# Substitutions in a Nanobody Against a Bacterial Four Helix Bundle Protein

The target is a four helix bundle protein from bacteria; the sequence shown may be one domain of it.

Target sequence: MGKVFDIKDRTFQYALKAIEVYNKLQSQKNSAGWIIGKQYLRSATSIGANIQEAQSGESKADFIHKYSIAQKEARESLYWLNLLKASKILHNEDLEYLIKETNEIISVITKIIVNTKNGLKNGKKQ

Starting nanobody, with residues numbered straight along the chain: EVQLVESGGGLVQAGGSLRLSCVASGITISDRTLAWYRQPPGNERDWVATILGSLTLYADSVKGRFTVSRDNAKNTLYLQMNSLEPEDTATYYCWDMRSQIWGQGTLVTVSS

Every structure and every effect on binding described here is computed by a structure prediction model, so each is at best a reasonable guess and none is a measurement.

## W95K with M97Y

Q: Gain, loss or no change from W95K and M97Y, both in CDR3 of the binder?

A: A predicted loss, and a large one. In the starting design, the binder's W95 lies against the target's Y79, while its M97 touches the target's E76, Y79 and W80. With both substitutions, the model finds no placement it trusts, so the new contacts cannot be read. One likely factor is that K95 puts a charge where an aromatic ring had met Y79, but the pair is tested together and neither change can be blamed alone. The starting design remains the best design so far.

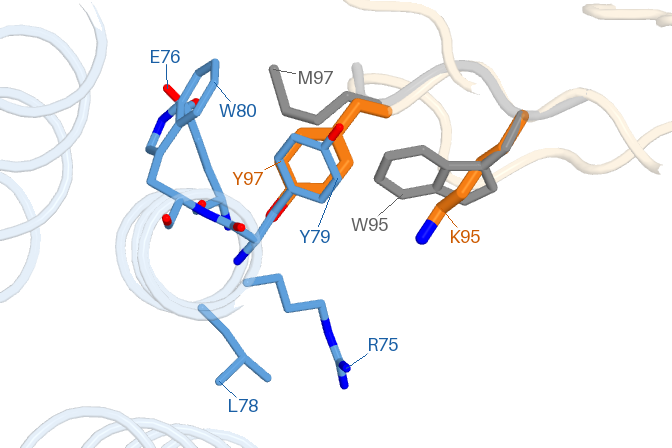
M97Y and W95K in close-up, with the mutant laid onto the earlier design's pose: old side chains gray, new ones orange, and the target's R75, E76, L78, Y79 and W80 blue. Only one of the repeated predictions is pictured each time, with dashes for its possible hydrogen bonds; the text follows the consensus of the predictions, so the two can differ.

## T33P with Q100E

Q: We would like to know, if possible, whether the mutant with T33P (CDR1) and Q100E (CDR3) should be considered a downgrade from the best design so far.

A: No, it is a predicted upgrade. At position 33 the contact is the same before and after: threonine and proline both rest against the target's W80. The visible change is at position 100, where the binder's Q100 only grazes the target's R75 and E100 settles firmly against it. A negative side chain beside a positive one is a plausible source of the gain, though T33P may contribute too. Both substitutions are carried forward.

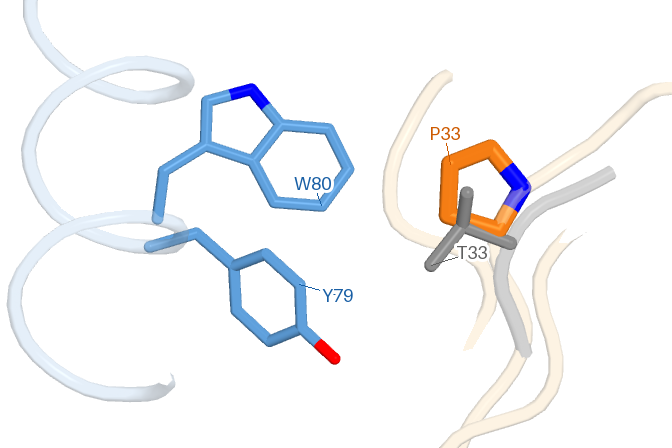
T33P in close-up, with the target's Y79 and W80.

## L52I with R98K

Q: Do L52I, in CDR2, and R98K, in CDR3, sacrifice binding strength?

A: No, predicted strength is about the same. The binder's L52 touches the target's Q39 and W80; I52 keeps W80 but loses Q39. The binder's R98 forms a salt bridge with the target's E76 while sitting near the target's R42, which is also positive. K98 shows neither of those, and instead its backbone hydrogen-bonds to the target's K72. Contacts are both lost and gained, which may be why the result is level, but the two substitutions cannot be separated. Neither is kept.

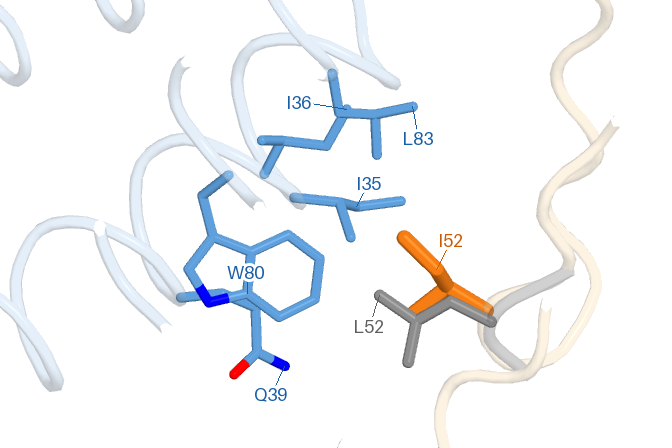
L52I in close-up, with the target's I35, I36, Q39, W80 and L83.

## T50L with L52W

Q: Can the mutant with T50L and L52W, both in CDR2, out-bind the best design so far?

A: No, it is predicted to fall far short. Before the change, the binder's T50 hydrogen-bonds to the target's Y79 and rests on L83, while its L52 lies against Q39 and W80. Afterwards the model gives no reliable pose, so nothing can be said about what L50 and W52 touch. Leucine's side chain cannot form a hydrogen bond as threonine's can, which may hurt next to Y79. Tryptophan is also much larger than leucine, so the blame stays shared. The best design so far is unchanged.

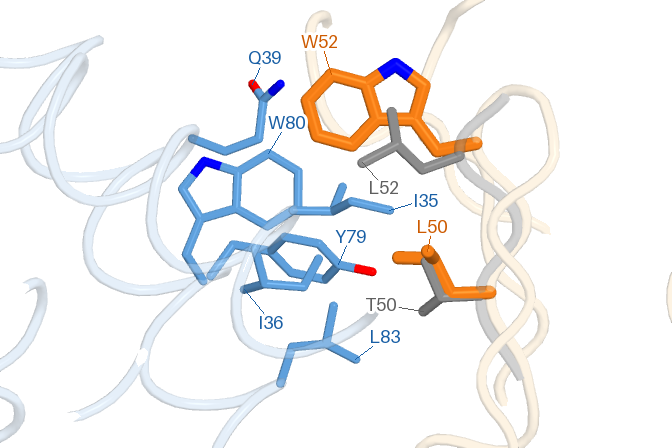
L52W and T50L in close-up, with the mutant laid onto the earlier design's pose and the target's I35, I36, Q39, Y79, W80 and L83.

## S30G with R98K

Q: Is binding to the target worse or better with S30G, in CDR1, and R98K, in CDR3?

A: Better, by prediction. Position 30 has no steady contact with the target either as serine or as glycine. At position 98, lysine keeps the salt bridge to the target's E76, stays near the like-charged R42, and adds a hydrogen bond from its own backbone to the target's K72. Elsewhere, the binder's D60 no longer rests against the target's K88. The extra bond at K98 may help, but R98K also appears in the level result with L52I, so it earns no sole credit. S30G and R98K both join the best design so far.

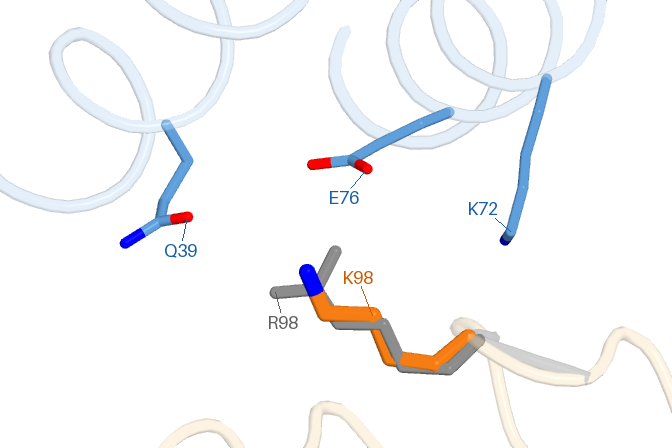
R98K in close-up, with the target's Q39, K72 and E76.

## L55I with L57Y

Q: Gain, loss or no change from L55I and L57Y, a pair in CDR2?

A: A large predicted loss. The binder's L55 sits among the target's A32, I35 and I36, an entirely nonpolar group, and its L57 touches L83 and S87. With I55 and Y57 in place, the model no longer commits to a binding pose. Isoleucine is as greasy as leucine, so polarity does not explain that half of the pair; tyrosine is bulkier and carries a hydroxyl group, which may suit this patch poorly. This mutant alone cannot say which change matters. Both leucines stay.

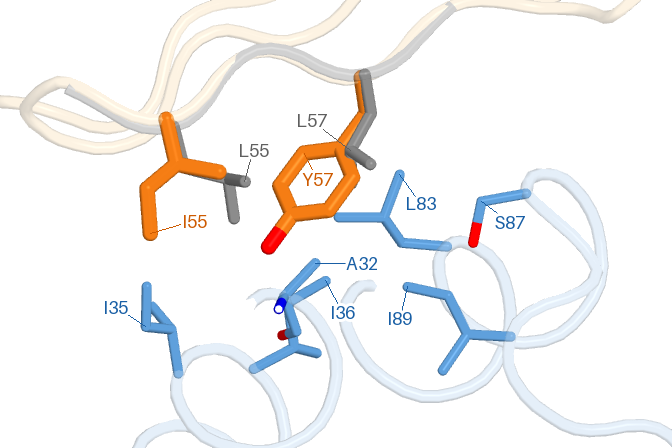
L57Y and L55I in close-up, with the mutant laid onto the earlier design's pose and the target's A32, I35, I36, L83, S87 and I89.

## L55E

Q: We would like to know, if possible, whether the L55E mutant should be considered a downgrade from the best design so far.

A: Yes, a severe downgrade, by prediction. This substitution stands alone, so the result belongs to position 55. The binder's L55 nestles against the target's A32, I35 and I36; with E55, no dependable pose emerges. The likely reason is simple: glutamate brings a negative charge to a nonpolar surface that has nothing to pair with it. L55 is retained.

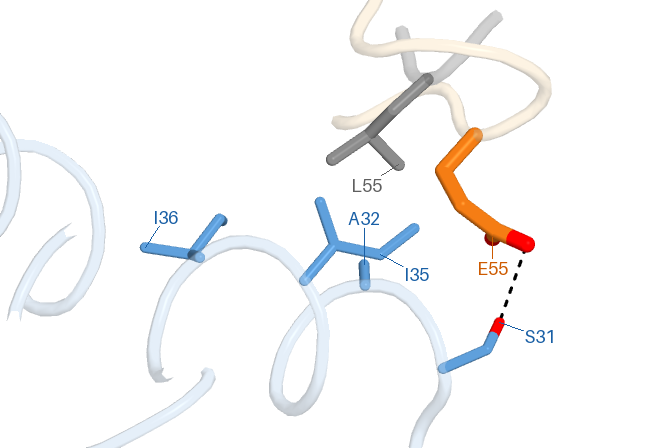
L55E in close-up, with the target's S31, A32, I35 and I36.

## M97S

Q: Does M97S, in CDR3, sacrifice binding strength?

A: Yes, a great deal of predicted strength is sacrificed. The binder's M97 spans three target residues, E76, Y79 and W80. S97 leaves the model without a pose it can stand behind. Serine is short and polar, so it probably cannot replace the greasy surface that methionine offers to the two aromatic residues. As the only change, it marks position 97 as sensitive. M97 stays in the best design so far.

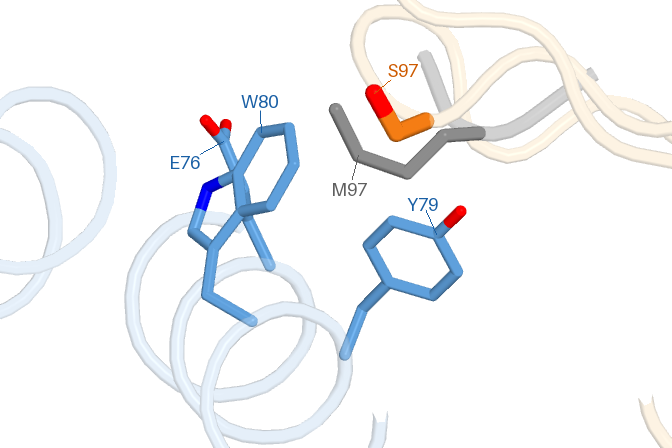
M97S in close-up, with the target's E76, Y79 and W80.

## P33V with T50K

Q: Can the mutant with P33V, in CDR1, and T50K, in CDR2, out-bind the best design so far?

A: No, it is predicted to fall short. Here the binder shifts to a different pose. P33 had rested on the target's W80, whereas V33 meets T116. T50 had hydrogen-bonded to Y79 and touched L83, whereas the side chain of K50 hydrogen-bonds to the backbone of the target's Q55 and lies against Q55 and F63. A long, charged lysine may be unwelcome beside L83, but P33V changes at the same time, so the cause of the shift is open. Neither substitution is kept.

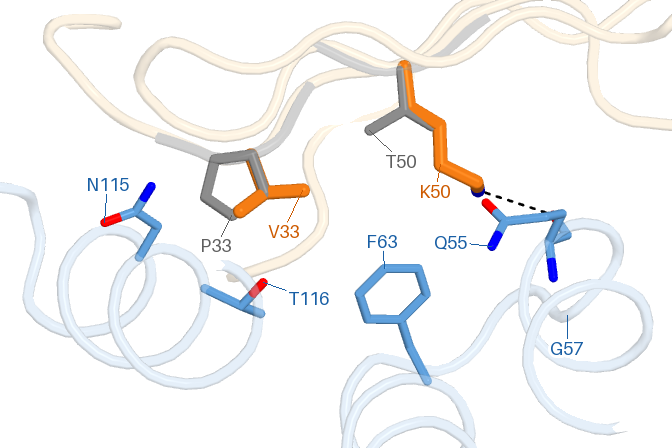
T50K and P33V in close-up, with the old binder laid onto the new pose and the target's Q55, G57, F63, N115 and T116.

## M97F

Q: Is binding to the target worse or better with M97F?

A: Much worse, by prediction. The binder's M97 makes the same contacts as before, with the target's E76, Y79 and W80, and F97 yields no pose worth trusting. Phenylalanine is thoroughly hydrophobic, so greasiness alone does not satisfy this position. A rigid ring may fit less well than methionine's flexible chain, though that is an inference. The methionine remains.

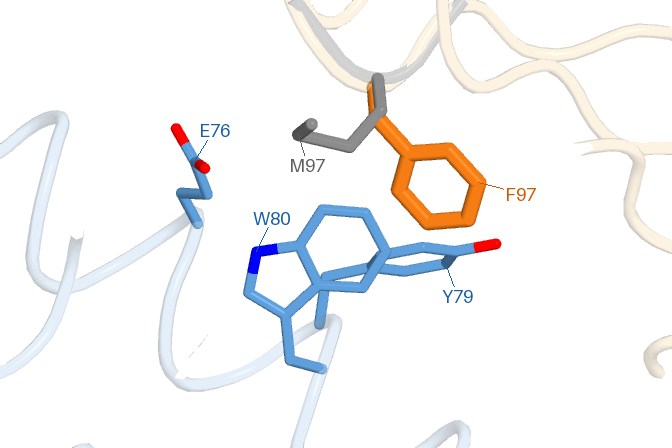
M97F in close-up, with the mutant laid onto the earlier design's pose and the target's E76, Y79 and W80.

## T50N with E100R

Q: Gain, loss or no change from T50N, in CDR2, and E100R, in CDR3?

A: A large predicted loss. The binder's T50 hydrogen-bonds to the target's Y79 and touches L83, and its E100 forms a salt bridge with the target's R75. With N50 and R100, the model's placement is too uncertain to read. Reversing the charge at position 100 sets arginine against arginine, which likely repels, but T50N could also do harm. Both original residues are kept.

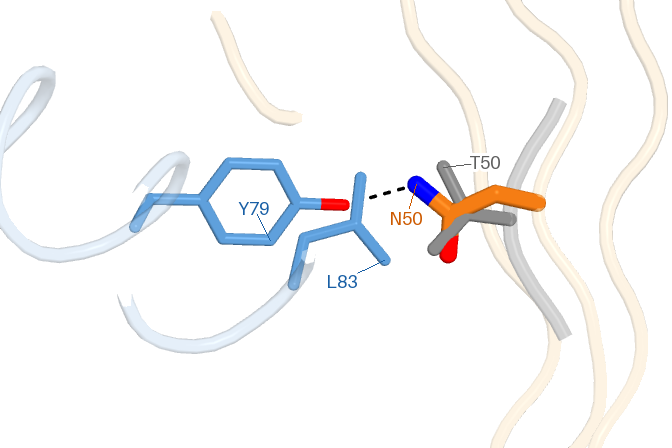
T50N in close-up, with the target's Y79 and L83.

## M97L

Q: We would like to know, if possible, whether the M97L mutant should be considered a downgrade from the best design so far.

A: No, it is a predicted upgrade. L97 touches the same target residues as M97 did: E76, Y79 and W80. The contacts therefore do not explain the improvement. What can be said is that leucine, like methionine, is a nonpolar chain without a ring, unlike the serine and phenylalanine that fail here. Since nothing else changes, the gain belongs to this substitution, and L97 is carried forward.

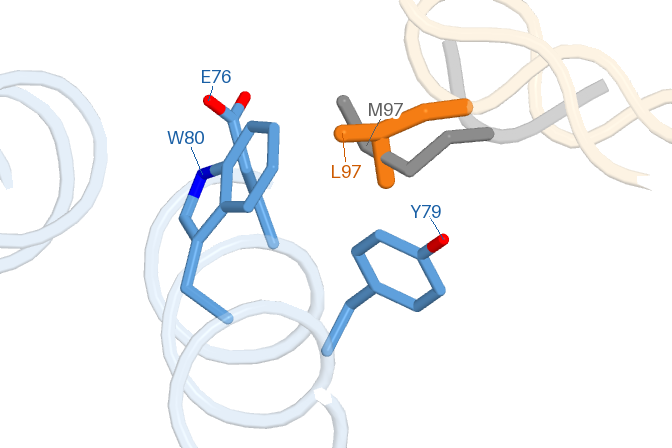
M97L in close-up, with the target's E76, Y79 and W80.

## P33V with L55M

Q: Do P33V, in CDR1, and L55M, in CDR2, sacrifice binding strength?

A: Yes, predicted strength drops sharply. Yet the contacts look untouched: V33 still rests on the target's W80, as P33 did, and M55 still meets A32, I35 and I36, as L55 did. Nothing in them accounts for so large a loss, and the pair does not show which substitution is responsible. P33 and L55 both stay.

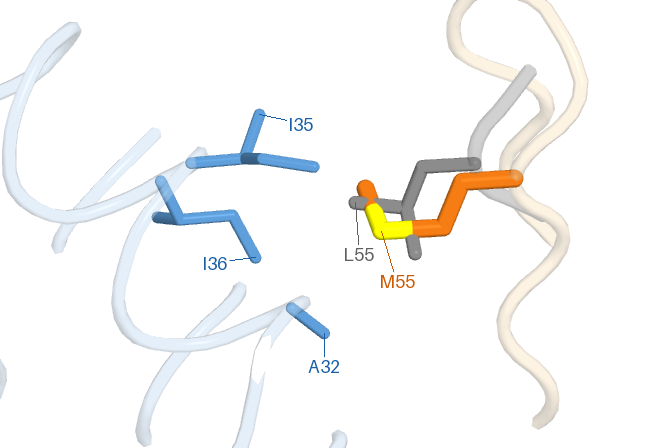
L55M in close-up, with the target's A32, I35 and I36.

## T50N

Q: Can the T50N mutant, with no other change, out-bind the best design so far?

A: No, it is predicted to fall short. N50 keeps both the hydrogen bond to the target's Y79 and the contact with L83, so the listed contacts give no reason for the loss. Asparagine can evidently stand in for threonine in kind, but not in predicted strength. This also shows that T50N is unfavorable without E100R beside it. T50 is retained.

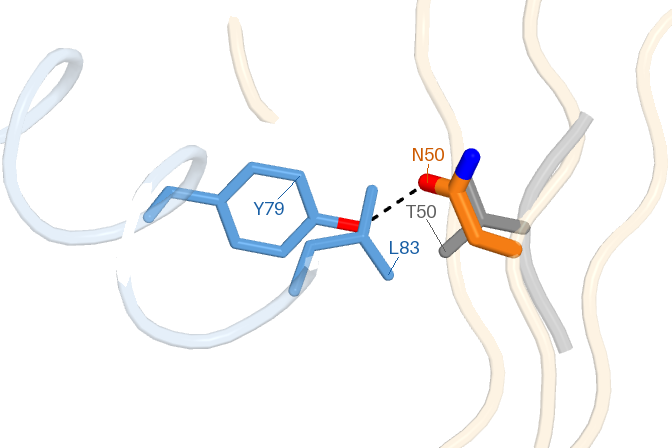
T50N in close-up, with the target's Y79 and L83.

## L57Y

Q: Is binding to the target worse or better with L57Y alone?

A: Much worse, by prediction. The binder's L57 now lies against the target's I36 and L83, and Y57 again leaves the model without a confident placement. Tyrosine's larger, partly polar side chain is probably a poor match for these two aliphatic neighbors. The result shows that L57Y is damaging without L55I, while L55I itself remains unjudged. L57 stays.

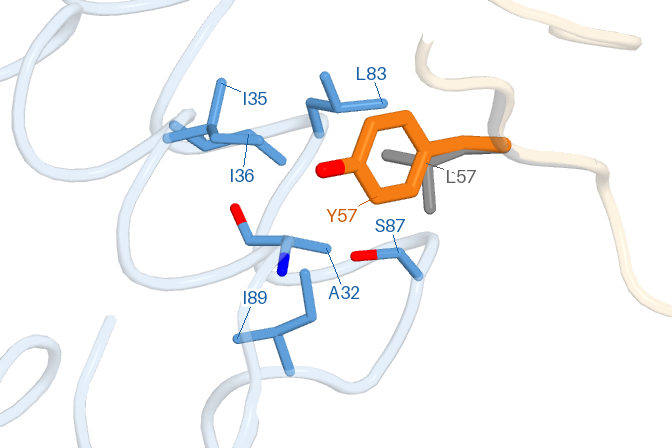
L57Y in close-up, with the mutant laid onto the earlier design's pose and the target's A32, I35, I36, L83, S87 and I89.

## L55S

Q: Gain, loss or no change from L55S?

A: A large predicted loss. The binder's L55 fills the space by the target's A32, I35 and I36, while S55 has only a faint touch on I35. Serine is likely too small and too polar to replace leucine on this nonpolar surface. The substitution is not kept.

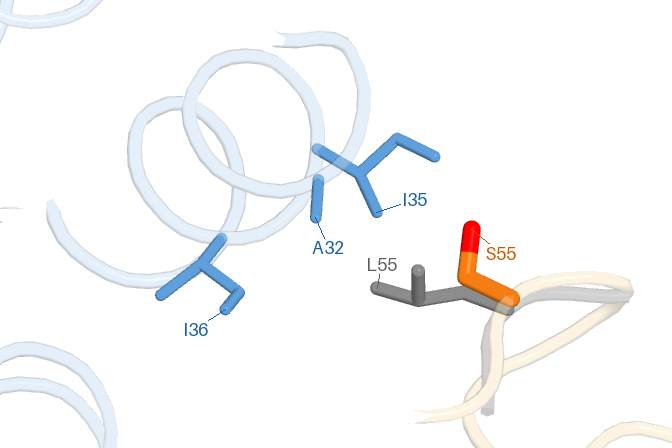
L55S in close-up, with the target's A32, I35 and I36.

## The overall best design

Q: Which design ends up best?

A: It is the M97L mutant, which carries S30G, T33P, M97L, R98K and Q100E relative to the start. It is predicted to bind far better than the starting design, with moderate confidence in the modelled interface.

Final sequence: EVQLVESGGGLVQAGGSLRLSCVASGITIGDRPLAWYRQPPGNERDWVATILGSLTLYADSVKGRFTVSRDNAKNTLYLQMNSLEPEDTATYYCWDLKSEIWGQGTLVTVSS

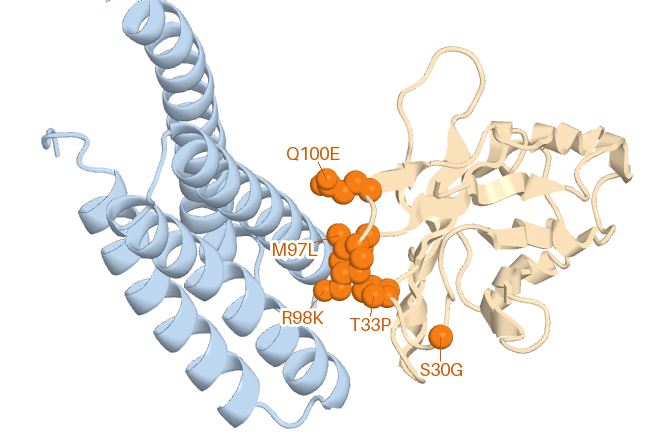
The whole final complex, with the target pale blue, the binder pale orange, and the side chains that differ from the start shown as orange spheres.

## What this target wants from a binder

Q: What do the predictions favor against this target?

A: They favor a greasy center with charges placed around it. The binder's L55 is the clearest anchor: against the target's A32, I35 and I36, glutamate and serine each fail badly alone, and isoleucine and methionine appear only in losing pairs. L57, near I36 and L83, should also stay aliphatic, since tyrosine fails alone. Position 97, facing E76, Y79 and W80, favors leucine over methionine, and both over serine or phenylalanine.

Position 50 favors threonine, which bonds to Y79 and touches L83; asparagine alone is worse. Evidence is thinner elsewhere. Isoleucine at 52 appears in a level pair, tryptophan in a losing one. Proline at 33 arrives in a winning pair, and valine there appears only in losing ones. W95 meets Y79, and its one replacement, lysine, is tested only in a failed pair.

At the edges, opposite charges look useful: K98 with the target's E76, and E100 with its R75, although both enter alongside other changes. W47, against L83 and A86, and D60, paired with K88, are never varied, so their importance is untested. The predictions advise against charged or small polar side chains in the greasy center, aromatic rings at 57 and 97, and a positive charge facing R75. Preserved contacts are no guarantee either, as T50N shows.